The starting design is a 92-residue minibinder that lays its first and third helices against the glycine cleavage system H protein of Methylorubrum populi, covering a hydrophobic patch edged with acidic residues.

Target: MLRFTDEHEWLRLDGDVATVGITAHAAEQLGDLVFVELPKVGVKLTKGEAAAVVESVKAASDVYAPLSGEVTEVNEAALSDPASVGADPQGAGWLYRLKLDDVSAMDALMDEAAYADFAK

Starting binder: SEEEARQRRMLRAMVREVIQVHVEEFDRWAREAGESVRGMIRRIDRRLERVARKFPEVRGPREVIANLHKNVLRHYAGLIEEVAREKGVSNN

A model of the two together, with the target as the first chain:
């Protein structure tokens, strides 16, 4: 199940763990990324809390926790090669994984069609 | 903790300074006639050594800077080649 936020994050759910990243729209707006900061594995995040940072030469953006949960994994390739995030932001360019406190909270987020309309 | 928040703040400040060094030196190099790409890179390298010393609180600052330096140069690679050709200078 794929969902989106108004802060331009995507979530893909597998069981009770969501994979989180920035949308293709956000990646296009930022340009080529040169730096990524990710949360530590094991930290607990609250919805809306700044979780990660992505930076291009021209701009930096916070990536907010889209839902509350615990960080279970981070994408080490994004740290060593930030350009890979922009190259495939909704696939190999994922940022971190979050074990959700409440899986049903996914239902309130935008689906792909709603996000496409929002991001116009 | 307060210490973790301070370390994150210092890391972000260092990252911005490294990026700014590249922006400034690329802009300077693009405007100046006759300077080689290698000359610009040597200036960047000298400035980045000073940045590393300014942020002793950052864990492994030289490793962070080295990775960031590589990524920023890769980002600029096509533009550097284009400008160098227009200026008639070495792309080294």
């Amino acid at each position: 199940m794929l969902r989106f936020t108004d802060e331009h994050e995507w979530l893909r759910l597998d069981g009770d763990v969501a994979t989180v990243g920035i949308t293709a729209h956000a990646a296009e707006q930022l340009g080529d990324l040169v730096f990524v900061e990710l949360p530590k594995v094991g930290v607990k995040l609250t919805k809306g809390e700044a979780a990660a940072v992505v930076e291009s030469v021209k701009a930096a953006s916070d990536v907010y926790a889209p839902l509350s949960g615990e960080v279970t994994e981070v994408n080490e390739a994004a740290l060593s090669d930030p350009a890979s995030v922009g190259a495939d932001p909704q696939g190999a360019g994922w940022l971190y994984r979050l074990k959700l406190d409440d899986v049903s909270a996914m239902d309130a987020l935008m689906d792909e069609a709603a996000y496409a309309d929002f991001a116009k | 903790s307060e210490e973790e928040a301070r370390q994150r703040r210092m890391l972000r400040a260092m990252v911005r300074e490294v990026i700014q060094v590249h922006v400034e030196e690329f802009d300077r190099w693009a405007r100046e006639a006759g300077e080689s790409v290698r000359g610009m890179i040597r200036r960047i390298d000298r400035r980045l050594e000073r940045v590393a010393r300014k942020f002793p609180e950052v864990r492994g600052p030289r490793e962070v800077i080295a990775n960031l330096h590589k990524n920023v140069l890769r980002h600029y690679a096509g533009l550097i080649e284009e400008v160098a050709r227009e200026k008639g200078v070495s792309n080294n």

All structures and outcomes here are computed predictions, untested by experiment.

From helix 1, L11 and V15 rest on target F35, and I19 sits against target V34 and V57. Binder R8, R12 and R16 form salt bridges with target E37, D62 and E55, respectively. From helix 3, L68, N71 and V72 gather around target V34, while N67 hydrogen-bonds to the target backbone, R74 pairs with target D81 and H75 bonds to target D32. Each round edits the baseline, the best design so far.

Round 1 makes H22->F and F26->V, and predicted engagement improves slightly. Neither position holds a steady target contact, so the effect may come through the binder's own packing. Binder L68 picks up target F35, while R16 loses its salt bridge. Both edits enter the baseline.

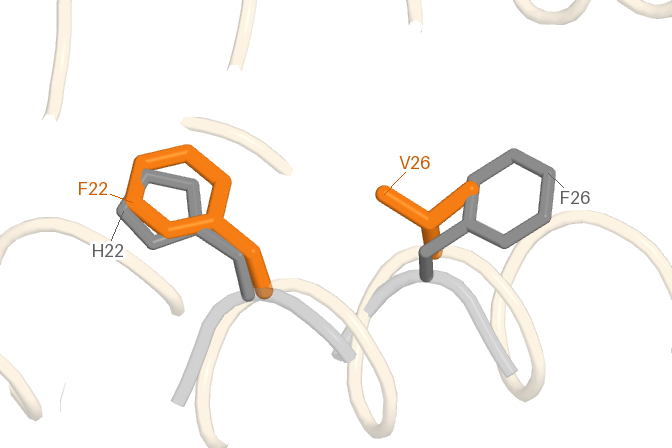
H22->F and F26->V, with old side chains gray and new ones orange; target residues, blue when shown, are too distant here. Each close-up shows one of several predicted models, with close polar atoms joined by dashes; the text goes by what most predictions agree on, which may be fewer bonds.

In round 2, the N67->E form is predicted to perform worse than the baseline. Asparagine hydrogen-bonds to the backbone of target L79, whereas glutamate only grazes target S80. The likely problem is that a carboxylate cannot donate a hydrogen bond as an amide can.

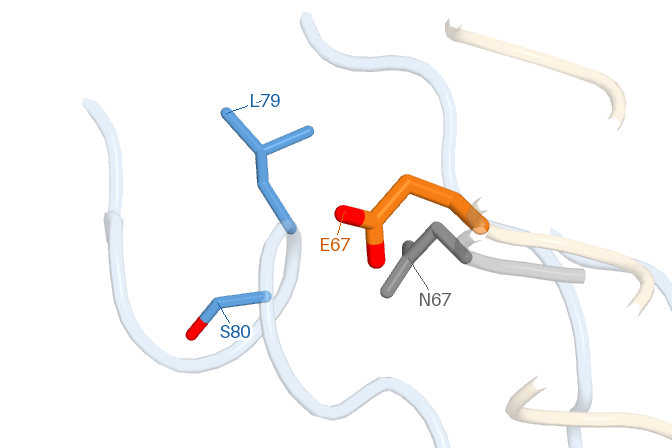
N67->E beside target L79 and S80.

With R12->W and I19->R in round 3, the modelled binder falls far below the baseline. The old residues supply the bridge to target D62 and packing against target valines; the new ones cannot be placed reliably. Losing the bridge or burying a charge could each be responsible.

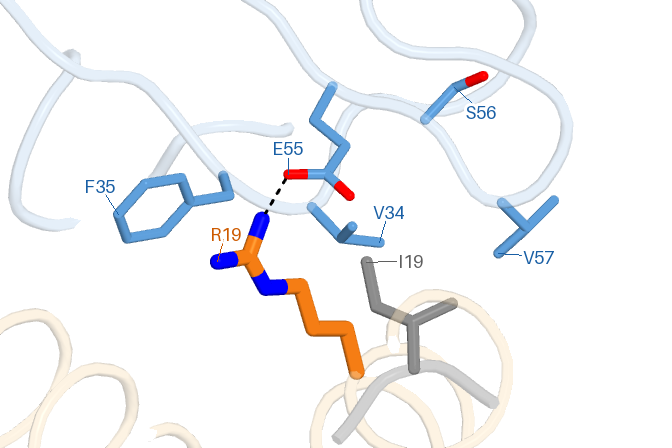
I19->R with target V34, F35, E55, S56 and V57.

Round 4 combines E4->D, I19->E and N71->Y, and predicted engagement drops sharply. In the baseline, I19 and N71 both touch target V34, and N71 also bonds to its backbone, while E4 has no steady partner. The new pose is uncertain, and no single edit can be blamed.

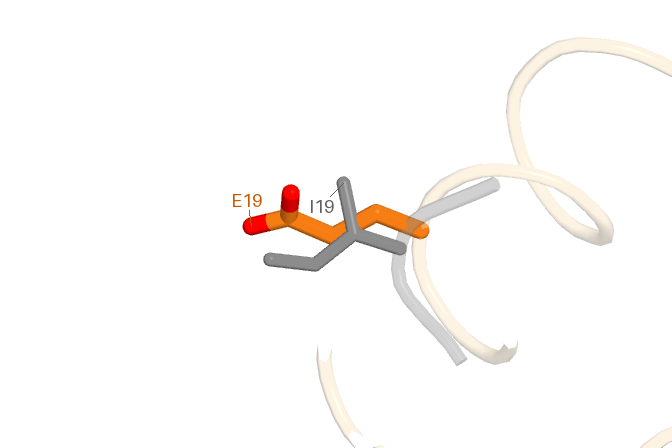
I19->E, with the old binder laid onto the new pose and no target residue nearby.

The R8->D form in round 5 is predicted to perform far worse. Arginine only brushes target E37, but aspartate puts a negative charge beside it. Repulsion probably explains the loss, which occurs even though binder R16 gains a salt bridge and backbone hydrogen bonds.

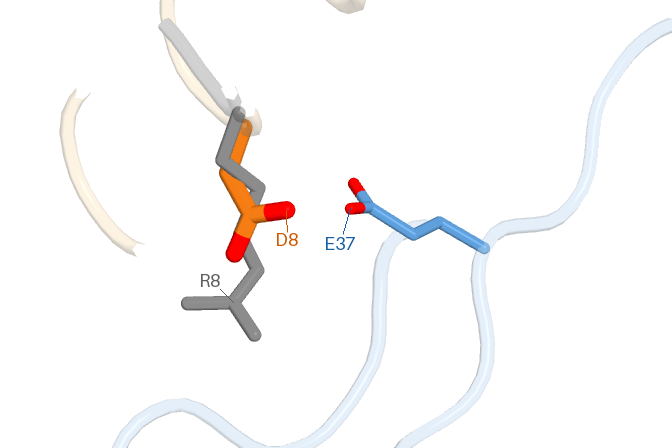
R8->D beside target E37.

With R12->H in round 6, the binder is expected to slightly outperform the baseline. Histidine gives up the bridge to target D62 but stays on target V53, adding packing against target F35 and E37 and hydrogen bonds to target E37 and E55. Binder R16 also recovers its bridge. The edit is kept.

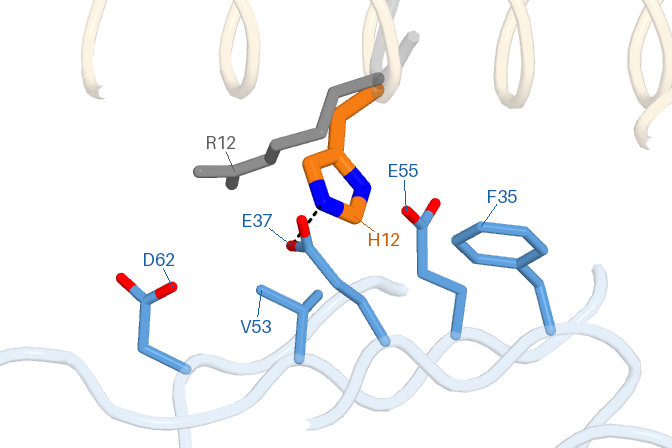
R12->H among target F35, E37, V53, E55 and D62.

Round 7 makes P61->A, and computed engagement improves slightly, so this edit also carries forward. The contacts do not explain it, since neither residue steadily touches the target. Replacing a proline may stabilize helix 3.

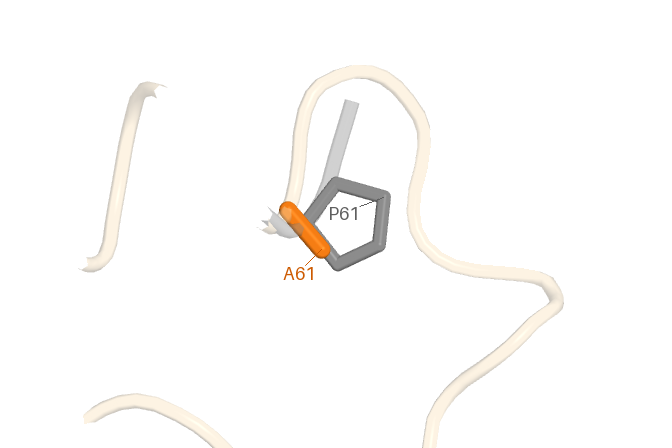
P61->A, with no target residue nearby.

In round 8, the H12->R reversion is predicted to perform on a par with the baseline. Arginine restores the bridge to target D62, but the histidine's hydrogen bonds go, as do the polar contacts of binder R16. It looks like an even trade, and histidine stays.

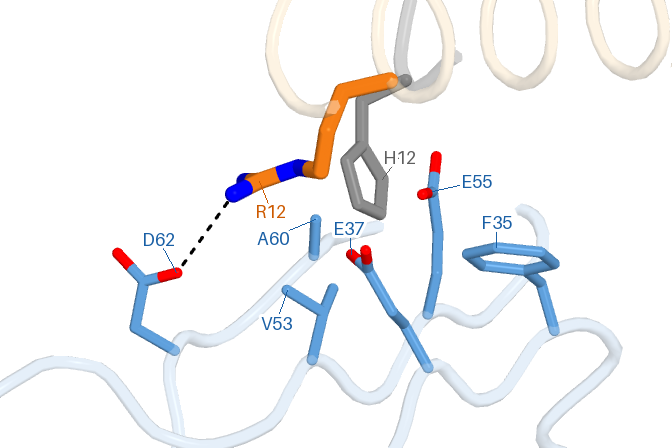
H12->R among target F35, E37, V53, E55, A60 and D62.

With A5->L, H12->R and R28->A in round 9, the modelled binder roughly matches the baseline. Positions 5 and 28 have no steady target partners. Binder R12 again bridges to target D62 as R16 loses target E55, and L11 slips off target F35. None of the edits is kept.

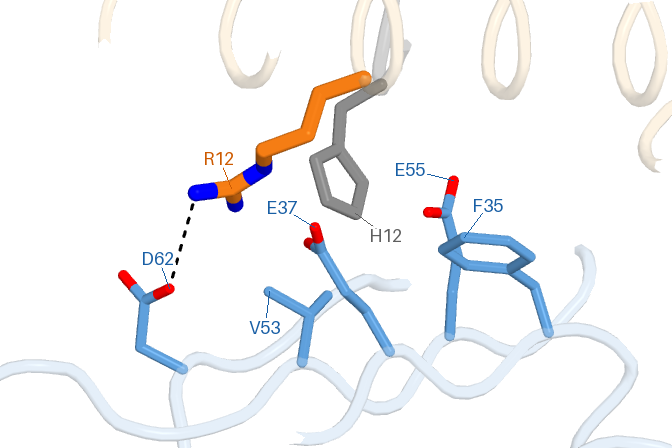
H12->R with target F35, E37, V53, E55 and D62.

Round 10 pairs H12->R with A61->V, and predicted engagement is reduced. Arginine bridges to both target E37 and D62, while binder R16 again loses its polar contacts. Because H12->R alone is neutral, suspicion falls on the valine, which makes no steady target contact and, being beta-branched, suits a helix less well than alanine.

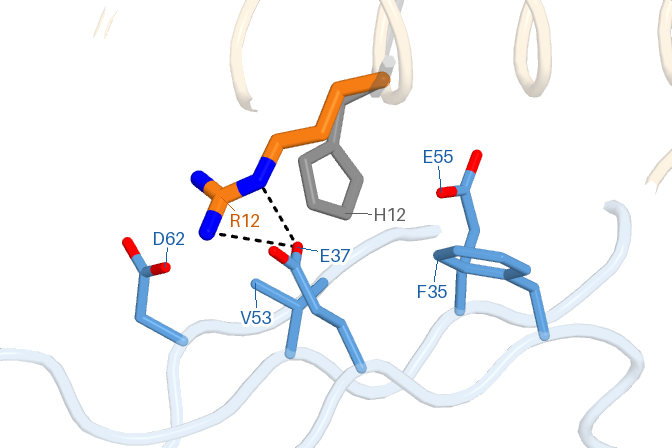
H12->R near target F35, E37, V53, E55 and D62.

The L11->K form in round 11 is predicted to perform about as well as the baseline. Lysine preserves the packing against target F35, presumably through its hydrocarbon stem, and adds a salt bridge to target E37. Binder H12, however, loses its packing against both and its bond to target E55, which may cancel the gain. Leucine stays.

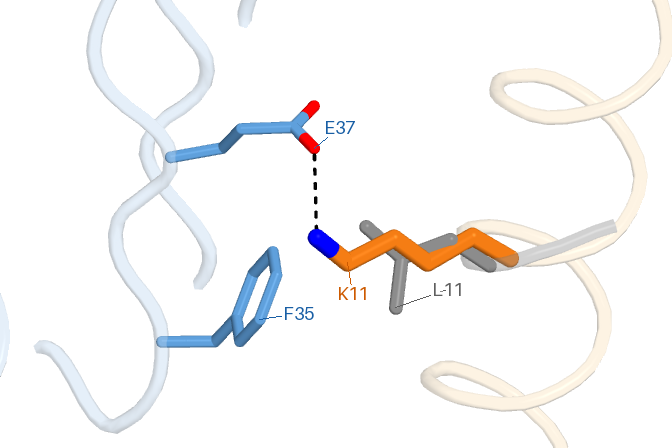
L11->K beside target F35 and E37.

With F22->H in round 12, the modelled binder probably underperforms the baseline. Neither side chain engages the target, yet helix 3 loses backbone hydrogen bonds to target L79 and S80 and packing against target P82. Phenylalanine may help position that helix from within the binder.

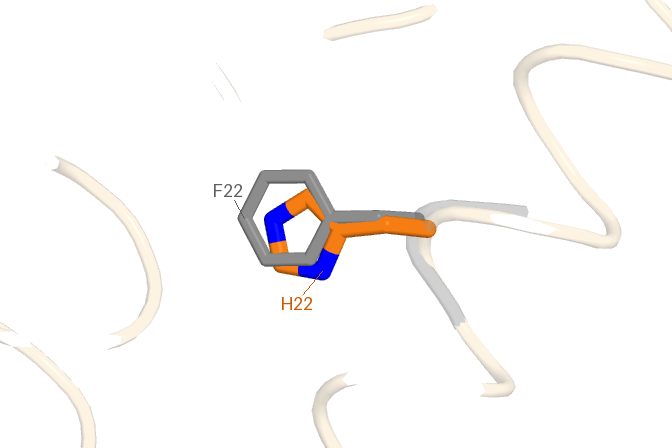
F22->H, with no target residue nearby.

Round 13 makes I19->T, and predicted engagement falls. Isoleucine lies against target V34 and V57, which the smaller, more polar threonine hardly reaches. It seems a poor partner for these valines, and helix 3 also loses contacts with target L79, S80 and P82.

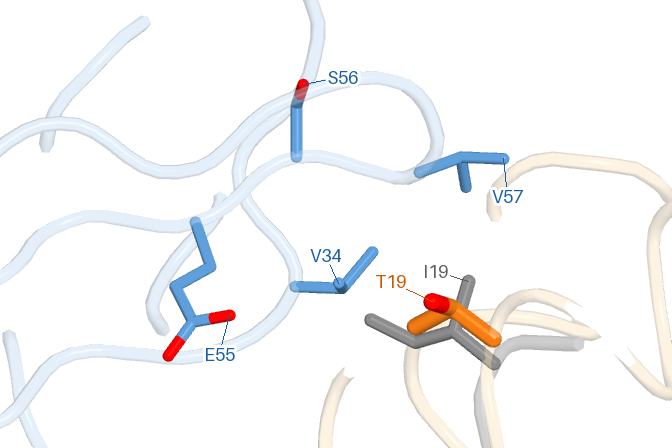
I19->T with target V34, E55, S56 and V57.

In round 14, the I19->A form is predicted to perform far worse, and no reliable pose emerges. A lone methyl group is probably too small to span target V34 and V57. This single edit marks position 19 as a likely anchor.

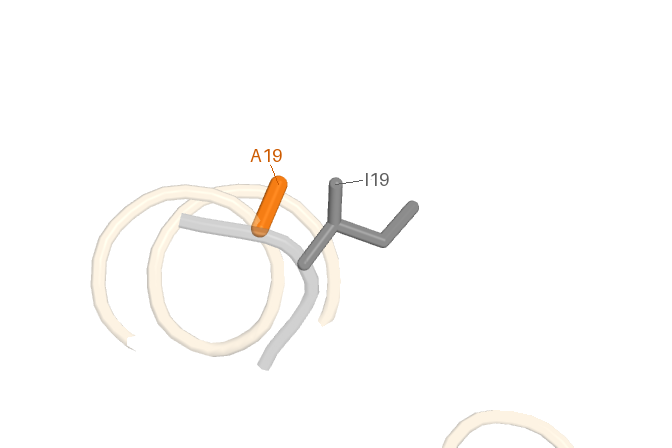
I19->A, with the old binder laid onto the new pose and no target residue nearby.

With I19->V in round 15, the binder is expected to roughly match the baseline. Valine keeps contact with target V57 but not V34, and binder R16 loses its bridge. Since valine is about the size of threonine, its better showing suggests that nonpolar character matters here. Isoleucine stays.

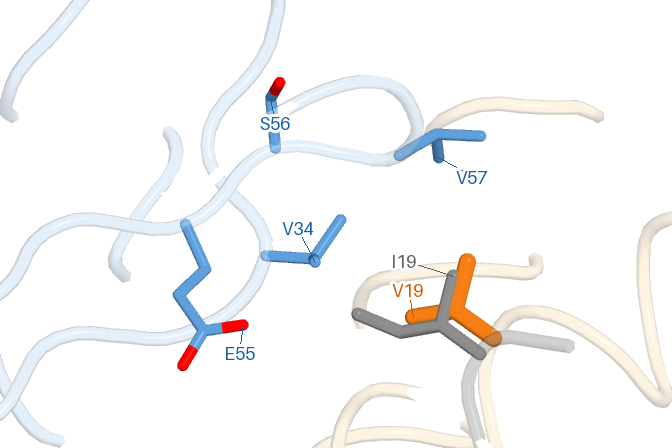
I19->V with target V34, E55, S56 and V57.

Round 16 combines L11->K, H12->R and P56->S, and predicted engagement improves slightly, so all three are kept. Lysine adds a bridge to target E37 while still lying on target F35. Arginine trades the histidine's hydrogen bonds for the bridge to target D62, and this time binder R16 holds on to target E55. Binder position 56 is in a loop without steady target contact. The first two edits are each neutral alone and the third is not isolated, so the credit cannot be assigned.

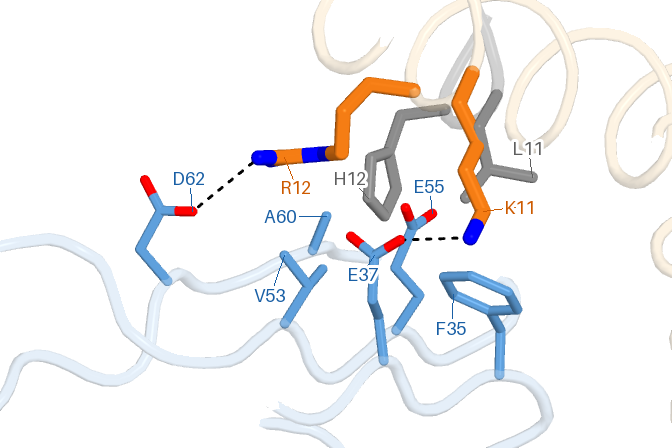
H12->R and L11->K among target F35, E37, V53, E55, A60 and D62.

In round 17, the form carrying F22->H and binder L79->F is predicted to perform on a par with the baseline. Neither site steadily touches the target. Binder N67 loses its backbone hydrogen bond, N71 gains one to target V34, and L68 shifts from target F35 to V34. These changes may balance, and the baseline stands.

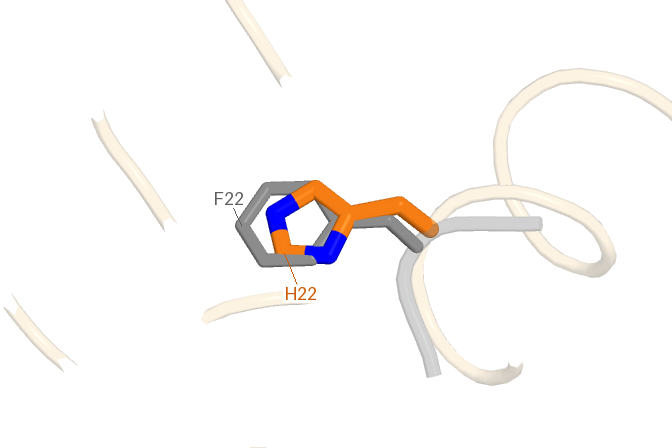
F22->H, with no target residue close enough to draw.

The best design is the one from round 16, carrying L11->K, H22->F, F26->V, P56->S and P61->A, with arginine back at position 12. Its small gains add up to a design predicted to be far better than the start, with a confidently modelled interface.

Final binder: SEEEARQRRMKRAMVREVIQVFVEEVDRWAREAGESVRGMIRRIDRRLERVARKFSEVRGAREVIANLHKNVLRHYAGLIEEVAREKGVSNN

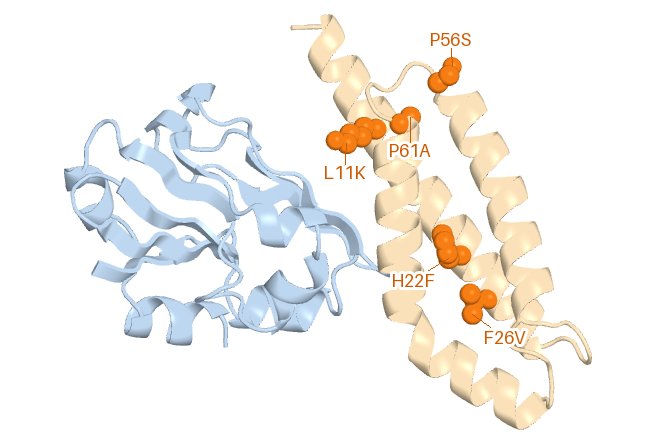
The final complex, with the target pale blue, the binder pale orange and side chains that differ from the start as orange spheres.

For this target, the predictions favor a nonpolar center flanked by positive charge. Binder position 19 needs a branched hydrophobe, isoleucine or valine, facing target V34 and V57, while binder V15, L68 and V72 cover target F35 and V34. Around them, binder K11, R12, R16 and R74 meet target E37, D62, E55 and D81, although leucine at 11 and histidine at 12 also serve. On helix 3, asparagine at 67 is favored over glutamate, and the best design retains N71 against target V34 and P82 and H75 against target D32. Away from the interface, the predictions prefer alanine at 61 and, less certainly, phenylalanine at 22. They argue against acidic residues at 8 or 67, against a very small or polar residue at 19, and probably against proline or valine at 61.